User: The target is a GNAT family N-acetyltransferase from Bacillota.

Target sequence: MKGVDLLRLFIERTNPKDAEKLWKIQRRAFLDDFKKYQDPMNPYNETLERLKEKIHDFIYYTIYIDELIIGGADIRKKSQTHYRLNRIYIDPTYQNKGYGFNAIKFIEESLPNASIWDLDTPHLSFSNQHLYEKLGYKKVGEHKISEKLTLIDYMKKI

Starting minibinder: MKKIDFDEEKLRELLKKGLRKQARKTILKTLDKNPNAKSGTYKITNPEDPEDGIIFGEVEVEE

Here is the predicted structure of the unmutated complex.
């Protein structure tokens, strides 16, 4: 274990006025995925207007380190006990530093009535798969989107 | 290990007013005064919306 920095992570409901900032982060975060899978439904292609709708209609969180926005998360409530991590993204500058792991952990701990969580991730996104398995998620299936993209289905029971 | 004493009433009022930046700054000031406090996850909830709030804590990251 190397030396570590102690930073202050904040997660809060997204202020609609930050939509453009989050949209730009989302585009940066999904660019490589879009190039790899060539999926027209990739979040890289999401419009600012659609992102604003999601912020309004769903449980959308902004992820901060201190006062800096570094990413966002889109959470879907399926029932009183079942939630979906529909999307999480971290600015590439801050990826692979443990922020995503901690953000998911904080969100899950903040919703103690949630006994079931589900998510999907692309089949070739091995670091994401490892991240979710480290958080206690288990593969429960997969579904093919295209010749280039299969989504791996994960579920966590708490 | 000593618990951090956040001014939760003030933070809840700031959340009700939509003043989340001020709430974060208030939390940061408290954390700055308590550098050896117990790590963990904290949540301050908007009393008018249980799914609205600030979830926060100190995290270790590698450089």
């Amino acid at each position: 274990m190397k030396g570590v920095d102690l930073l202050r992570l904040f997660i809060e409901r997204t202020n609609p006025k930050d939509a453009e900032k989050l949209w730009k982060i989302q585009r940066r975060a999904f660019l490589d995925d879009f190039k790899k899978y060539q999926d027209p439904m990739n979040p890289y292609n999401e419009t600012l207007e659609r992102l604003k709708e999601k912020i309004h209609d769903f449980i959308y969180y902004t992820i901060y380190i201190d006062e800096l926005i570094i990413g966002g998360a889109d959470i879907r409530k399926k029932s009183q006990t079942h939630y979906r991590l529909n999307r999480i993204y971290i600015d590439p500058t801050y990826q692979n530093k443990g922020y995503g792991f901690n953000a998911i952990k904080f969100i899950e701990e903040s919703l103690p009535n949630a006994s079931i969580w589900d998510l999907d991730t692309p089949h070739l996104s091995f670091s994401n798969q490892h991240l979710y398995e480290k958080l206690g998620y288990k593969k429960v299936g997969e579904h093919k989107i295209s010749e280039k993209l299969t989504l791996i289905d994960y579920m966590k029971k708490i | 290990m000593k618990k951090i004493d956040f001014d939760e009433e003030k933070l809840r009022e700031l959340l009700k007013k939509g003043l989340r930046k001020q709430a974060r700054k208030t939390i940061l000031k408290t954390l700055d005064k308590n550098p050896n406090a117990k790590s963990g996850t904290y949540k301050i909830t908007n009393p008018e919306d249980p799914e609205d709030g600030i979830i926060f804590g100190e995290v270790e990251v590698e450089e």

All structures and binding outcomes here are computed predictions, not measurements.

Does mutating the binder with T41->V, G53->Q and V59->I make it less effective at binding?

Model: No, it is predicted to be more effective, and becomes the template for further mutations. In the binder's second strand, I59 keeps valine's backbone hydrogen bond to target L7 and contacts with L9, N102 and F106, while also reaching Y99. Loop residue V41 trades a hydrogen bond to target E109 for packing, and Q53 only grazes the target. Fuller hydrophobic packing may explain the gain, though no mutation is isolated.

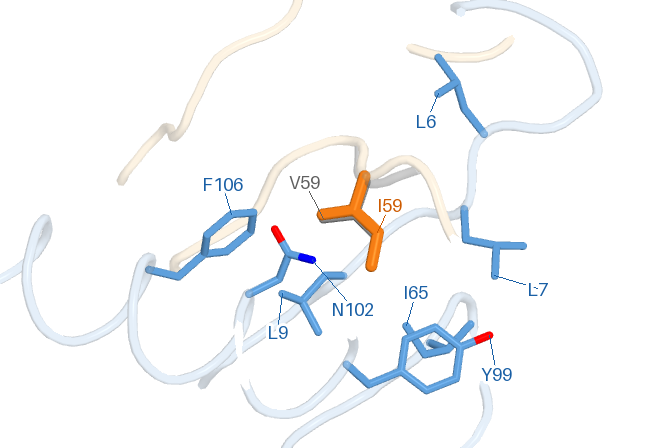
V59->I near target L7, L9, Y99 and F106, with the old side chain gray, the new one orange and target residues blue. Here and below, any dashes link polar atoms that lie close in one sampled model; some don't hold up in repeat predictions, and the text doesn't count them.

User: Does the R12->K, E51->D, E58->S variant hold the target more tightly?

Model: Seemingly not; its predicted grip stays similar, so the template stands. Binder position 12, in the first helix, makes no lasting contact either way. Loop residue D51 keeps the salt bridge to target R13 but loses a backbone hydrogen bond. Strand residue S58 largely gives up contact with target R8, which appears dispensable.

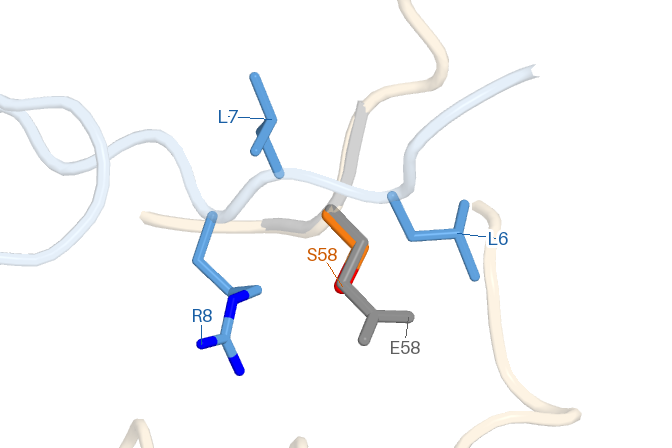
E58->S beside target L6, L7 and R8.

User: Can A37->I, Q53->E, G57->S and E62->Q be regarded as beneficial?

Model: No, they are predicted to be highly detrimental. Binder positions 37 and 62 stay off the interface, and 53 remains marginal. S57 keeps its backbone bond to target L9 and now touches F106, but binder I59 loses F106, I55 loses its packing against I11, and K43 its hydrogen bond to S110. A side chain replacing glycine may wedge the surfaces apart.

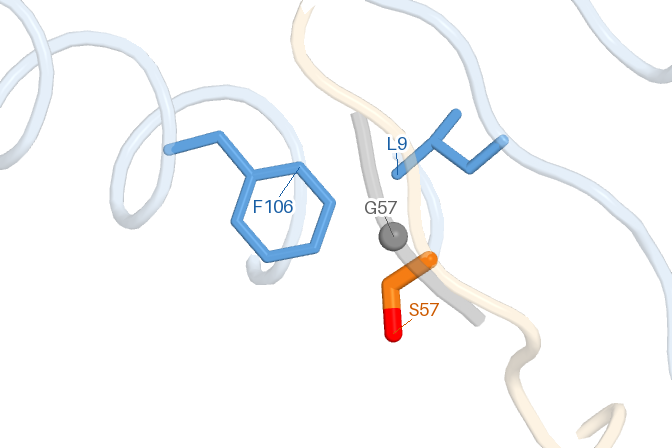
G57->S beside target L9 and F106.

User: Tell me whether E51->D, F56->I and E58->A leave binding better or worse than the template's.

Model: Much worse, as modelled. D51 still pairs with target R13, but in the binder's strand, I56 loses the aromatic contact with target F10 and A58 loses R8. Binder I59 and V61 also shed packing, despite a new salt bridge from R24 to target E67. Since an earlier variant tolerates D51 and a small residue at 58, losing phenylalanine is the likeliest cause.

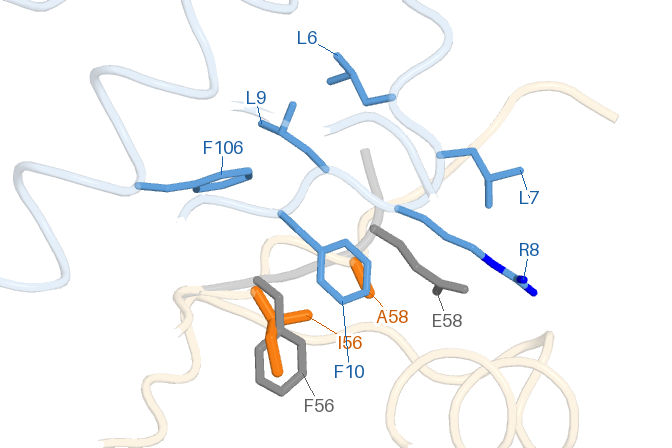
F56->I and E58->A near target R8, L9 and F10.

User: Would R20->K, V41->A and D52->K strengthen the grip?

Model: No, they greatly weaken the predicted grip. K20, in the second helix, preserves arginine's contacts with target E12 and R13. However, A41 loses target E109, and loop residue K52 loses a faint contact with R13, whose positive charge may repel it. The binder shifts, breaking I59's backbone bond to target L7 and R24's packing against E12.

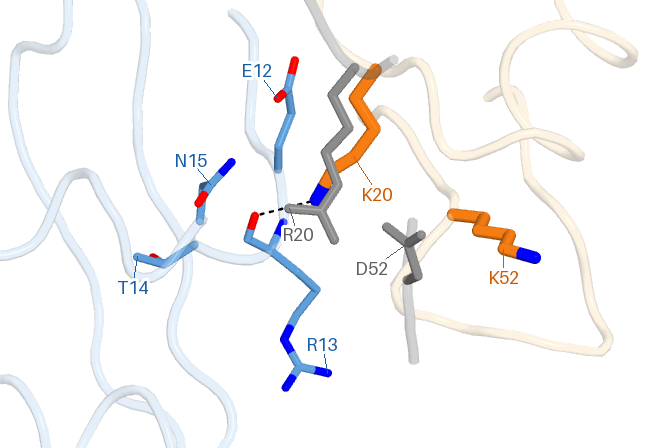
R20->K and D52->K near target E12 and R13.

User: Is the K25->R, I27->Y, E58->Y variant worse at binding than the template?

Model: Yes, far worse in the prediction, with no reliable bound arrangement. In the template, the binder's helical K25 and I27 lie against target E67 and F10, and E58 against R8. Bulky tyrosines might crowd these spots, but there are no dependable new contacts to confirm that.

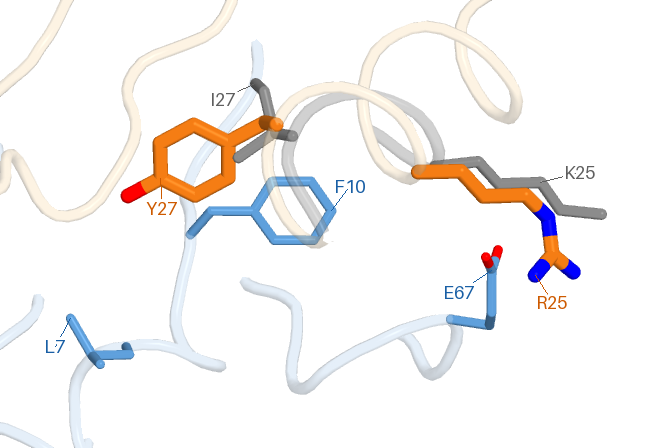
K25->R and I27->Y near target F10 and E67.

User: Do K25->N, L31->S, E51->L and E60->H make the binder less effective?

Model: Yes, much less by prediction, and its placement is uncertain. The original residues touch target E67, R8, R13 and L6, respectively. Shortening the helix side chains at 25 and 31 could strip away packing, while leucine at 51 cannot form a salt bridge.

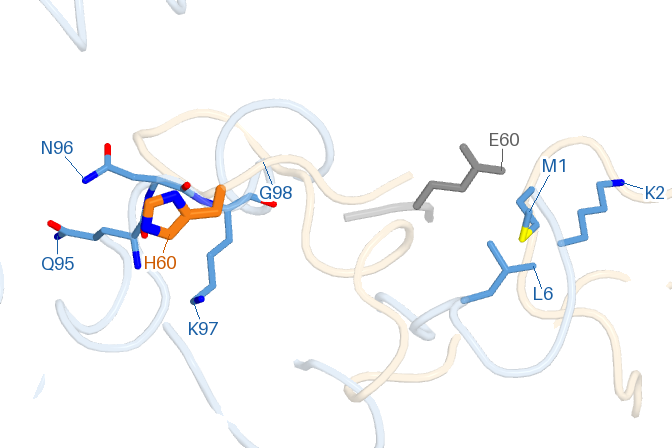
E60->H, overlaid on the template's pose, near target L6 and K97.

User: Does the R20->N, A37->N, I55->F variant hold on more tightly?

Model: Seemingly not; its modelled grip loosens sharply, and no convincing complex emerges. The template's I55 bonds to the backbone of target I11 and nestles among I11, Y61, F106 and S110, where phenylalanine may be too large. Asparagine at binder position 20 may also fall short of target E12 and R13. Position 37 has no contact to lose.

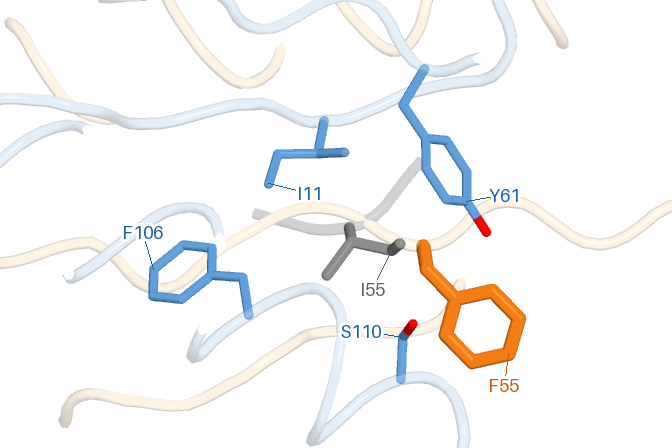
I55->F, overlaid on the template's pose, among target I11, Y61, F106 and S110.

User: Can R20->Y, R24->K, I55->G and F56->L be considered helpful?

Model: No, they are computed to be very harmful, leaving the binding mode unresolved. The template's R20 touches target E12, while its helix neighbor R24 forms a salt bridge with E12 and lies against F10 and Y64. Glycine at 55 removes a hydrophobic anchor and tends to destabilize strands, and leucine at 56 removes the ring facing target F10. Any of these could contribute.

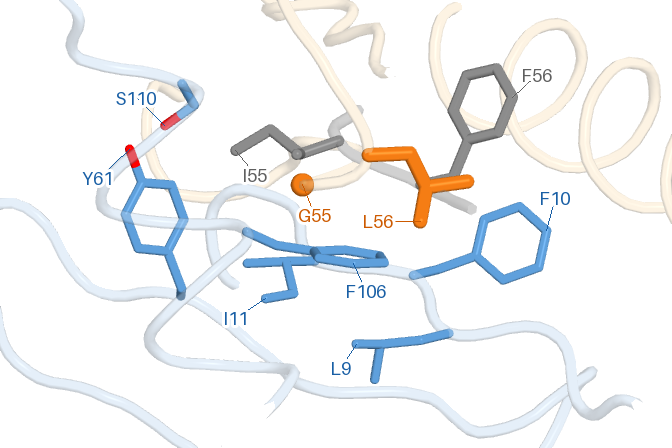
I55->G and F56->L, overlaid on the template's pose, near target F10, I11 and F106.

User: Do P35->T, K38->W, I59->H and V61->E leave binding better or worse?

Model: Far worse, according to the model, which cannot place the binder confidently. The template's loop residues 35 and 38 make no steady contact, whereas I59 and V61 both cover target L7 and Y99. Histidine and charged glutamate probably suit that greasy patch poorly.

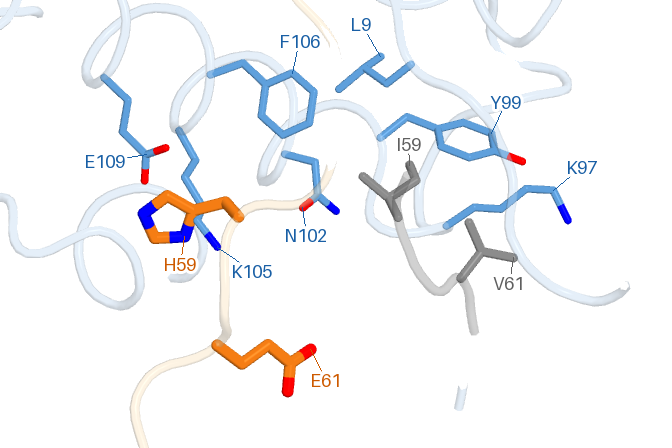
I59->H and V61->E, overlaid on the template's pose, near target L9, Y99 and F106.

User: Would L28->M, E51->D, E58->S and E62->K strengthen the grip?

Model: Yes, they strengthen predicted binding, and this variant becomes the template. In the second helix, flexible M28 keeps leucine's contacts with target R8, F10 and E67 and adds D66. D51 retains its salt bridge, S58 only brushes the target, and binder V61 loses target Y99. D51 and S58 appear in the earlier neutral variant, so M28 is a plausible source of the gain, although K62 could help without direct contact.

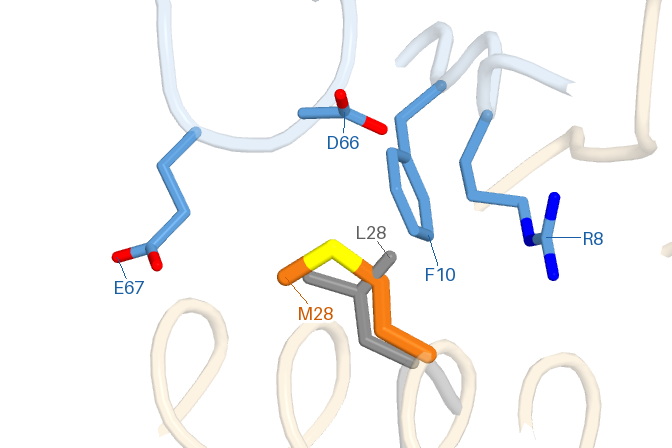
L28->M beside target R8, F10, D66 and E67.

User: Is the L31->Q, Q53->Y, G57->R, I59->W variant worse than this template?

Model: Yes, it is predicted to be far worse, with no trustworthy pose. The template's G57 and I59 bond to the backbone of target L9 and L7, and large arginine and tryptophan side chains could obstruct that close pairing. The variant also replaces the leucine against target R8 and the peripheral Q53, so the cause remains uncertain.

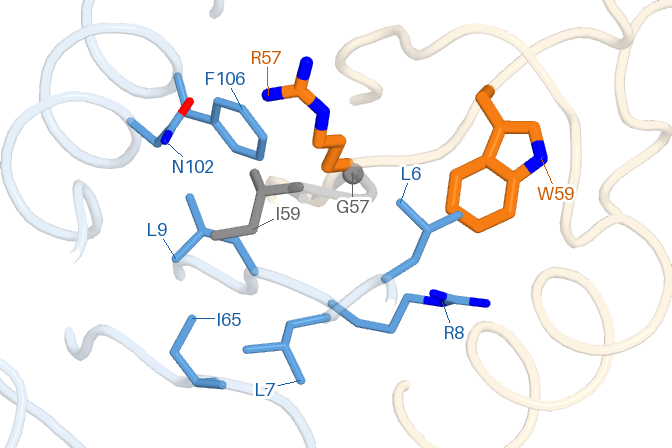
I59->W and G57->R, overlaid on the template's pose, near target L7, L9 and F106.

User: Do R24->Y, I55->E, E60->Q and V61->T make the binder less effective?

Model: Yes, far less in the model, which finds no convincing fit. Tyrosine cannot reproduce binder R24's salt bridge to target E12, and E55 would put a charge against hydrophobic I11 and F106. The changes at 60 and 61, which touch target V4, L6 and L7 in the template, look milder.

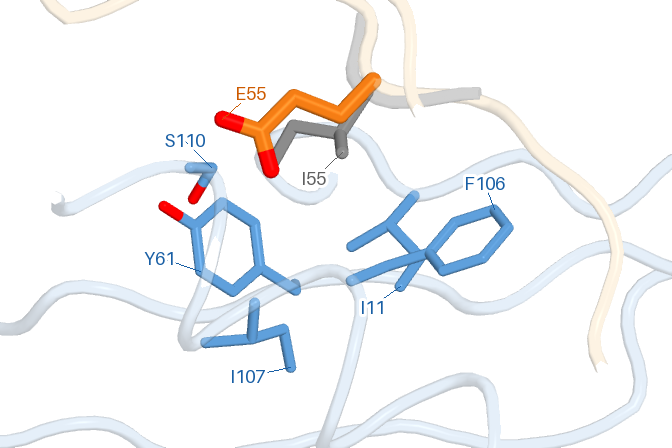
I55->E, overlaid on the template's pose, near target I11, Y61 and F106.

User: Does the R20->K, R24->K, I54->F, I59->L variant hold on more tightly?

Model: Seemingly not; the predicted grip is far looser and the pose unreliable. The template's R20, R24 and I54 all meet target E12, while I59 sits between the target's strand and helix. The chemistry changes little, so shape may matter: lysine lacks arginine's flat, charged tip, phenylalanine adds bulk, and leucine branches differently from isoleucine.

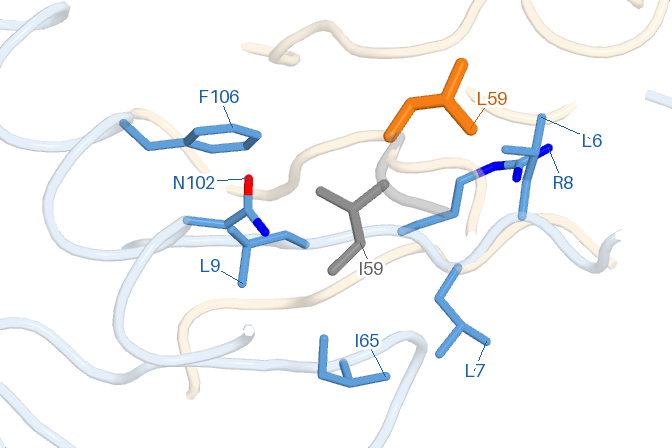
I59->L, overlaid on the template's pose, near target L7, L9 and F106.

User: Can N34->H, S39->G and G40->Q be regarded as beneficial?

Model: Yes, they are predicted to be beneficial, and are carried into the template. None of these binder loop positions has a steady target contact beforehand. Now G39's backbone hydrogen-bonds to target K105 and Q40 grazes F106, while H34 stays clear. Moving the glycine may let the loop bend toward the target's helix.

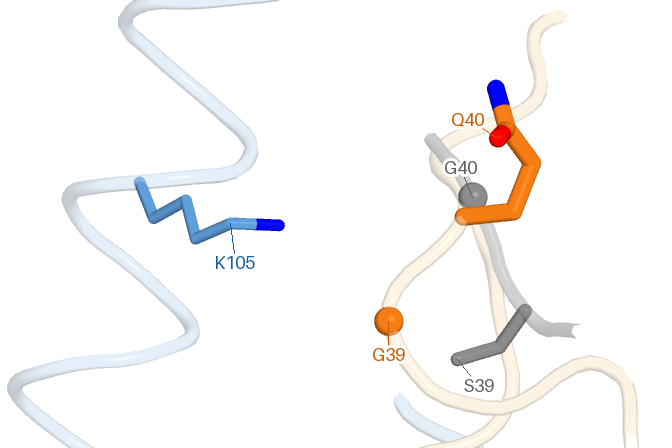
S39->G and G40->Q near target K105, with the old binder overlaid on the new pose.

User: Tell me whether D51->L, F56->I and I59->V leave binding better or worse.

Model: Much worse, by prediction. L51 touches target R13 and gains a backbone hydrogen bond, but forfeits the salt bridge. I56 still reaches target F10, without an aromatic ring, and V59 keeps its backbone bond to L7 but loses packing there. Binder K25 and M28 lose target E67, and G39 loses K105. New hydrogen bonds from binder L31 and Q53 apparently fail to compensate.

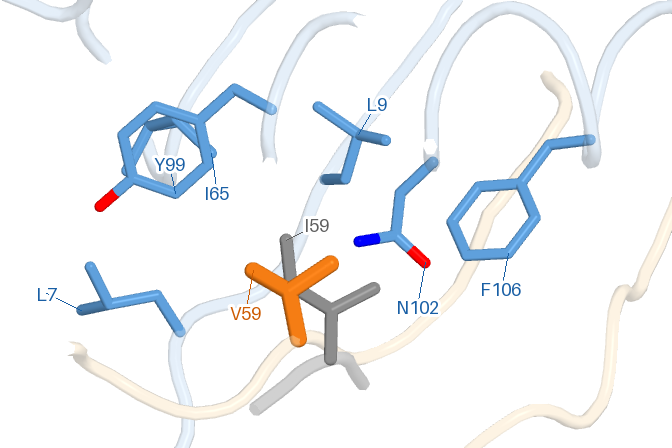
I59->V among target L7, L9, Y99 and F106.

User: Which design comes out best, and what does this target want?

Model: The best, predicted to bind far better than the start and with a confidently modelled interface, carries L28->M, N34->H, S39->G, G40->Q, T41->V, E51->D, G53->Q, E58->S, V59->I and E62->K.

Final sequence: MKKIDFDEEKLRELLKKGLRKQARKTIMKTLDKHPNAKGQVYKITNPEDPDDQIIFGSIEVKE

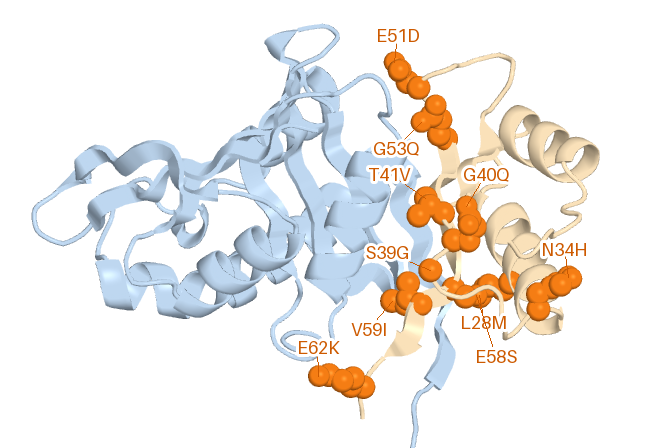
The whole final complex, with the target pale blue, the binder pale orange and side chains that differ from the start as orange spheres.

The predictions favor a binder strand that pairs through positions 55, 57, 59 and 61 with the backbone of target I11, L9, L7 and D5. They favor isoleucine at 55 and 59, glycine at 57 and valine at 61, fitting the hydrophobic surface that extends to target Y99 and F106.

Around target F10, they favor the binder's aromatic F56 and hydrophobic I27 and M28, with L31 against target R8. Salt bridges flank this core, joining binder R24, D32 and D51 to target E12, R8 and R13. Binder G39 and V41 engage the target's helix, while position 58 tolerates serine.

Because mutations come in groups, individual preferences remain inferences. Still, the predictions argue against bulk or charge at 55, 57 and 59, and against giving up the ring at 56, the arginine at 24 or the acid at 51.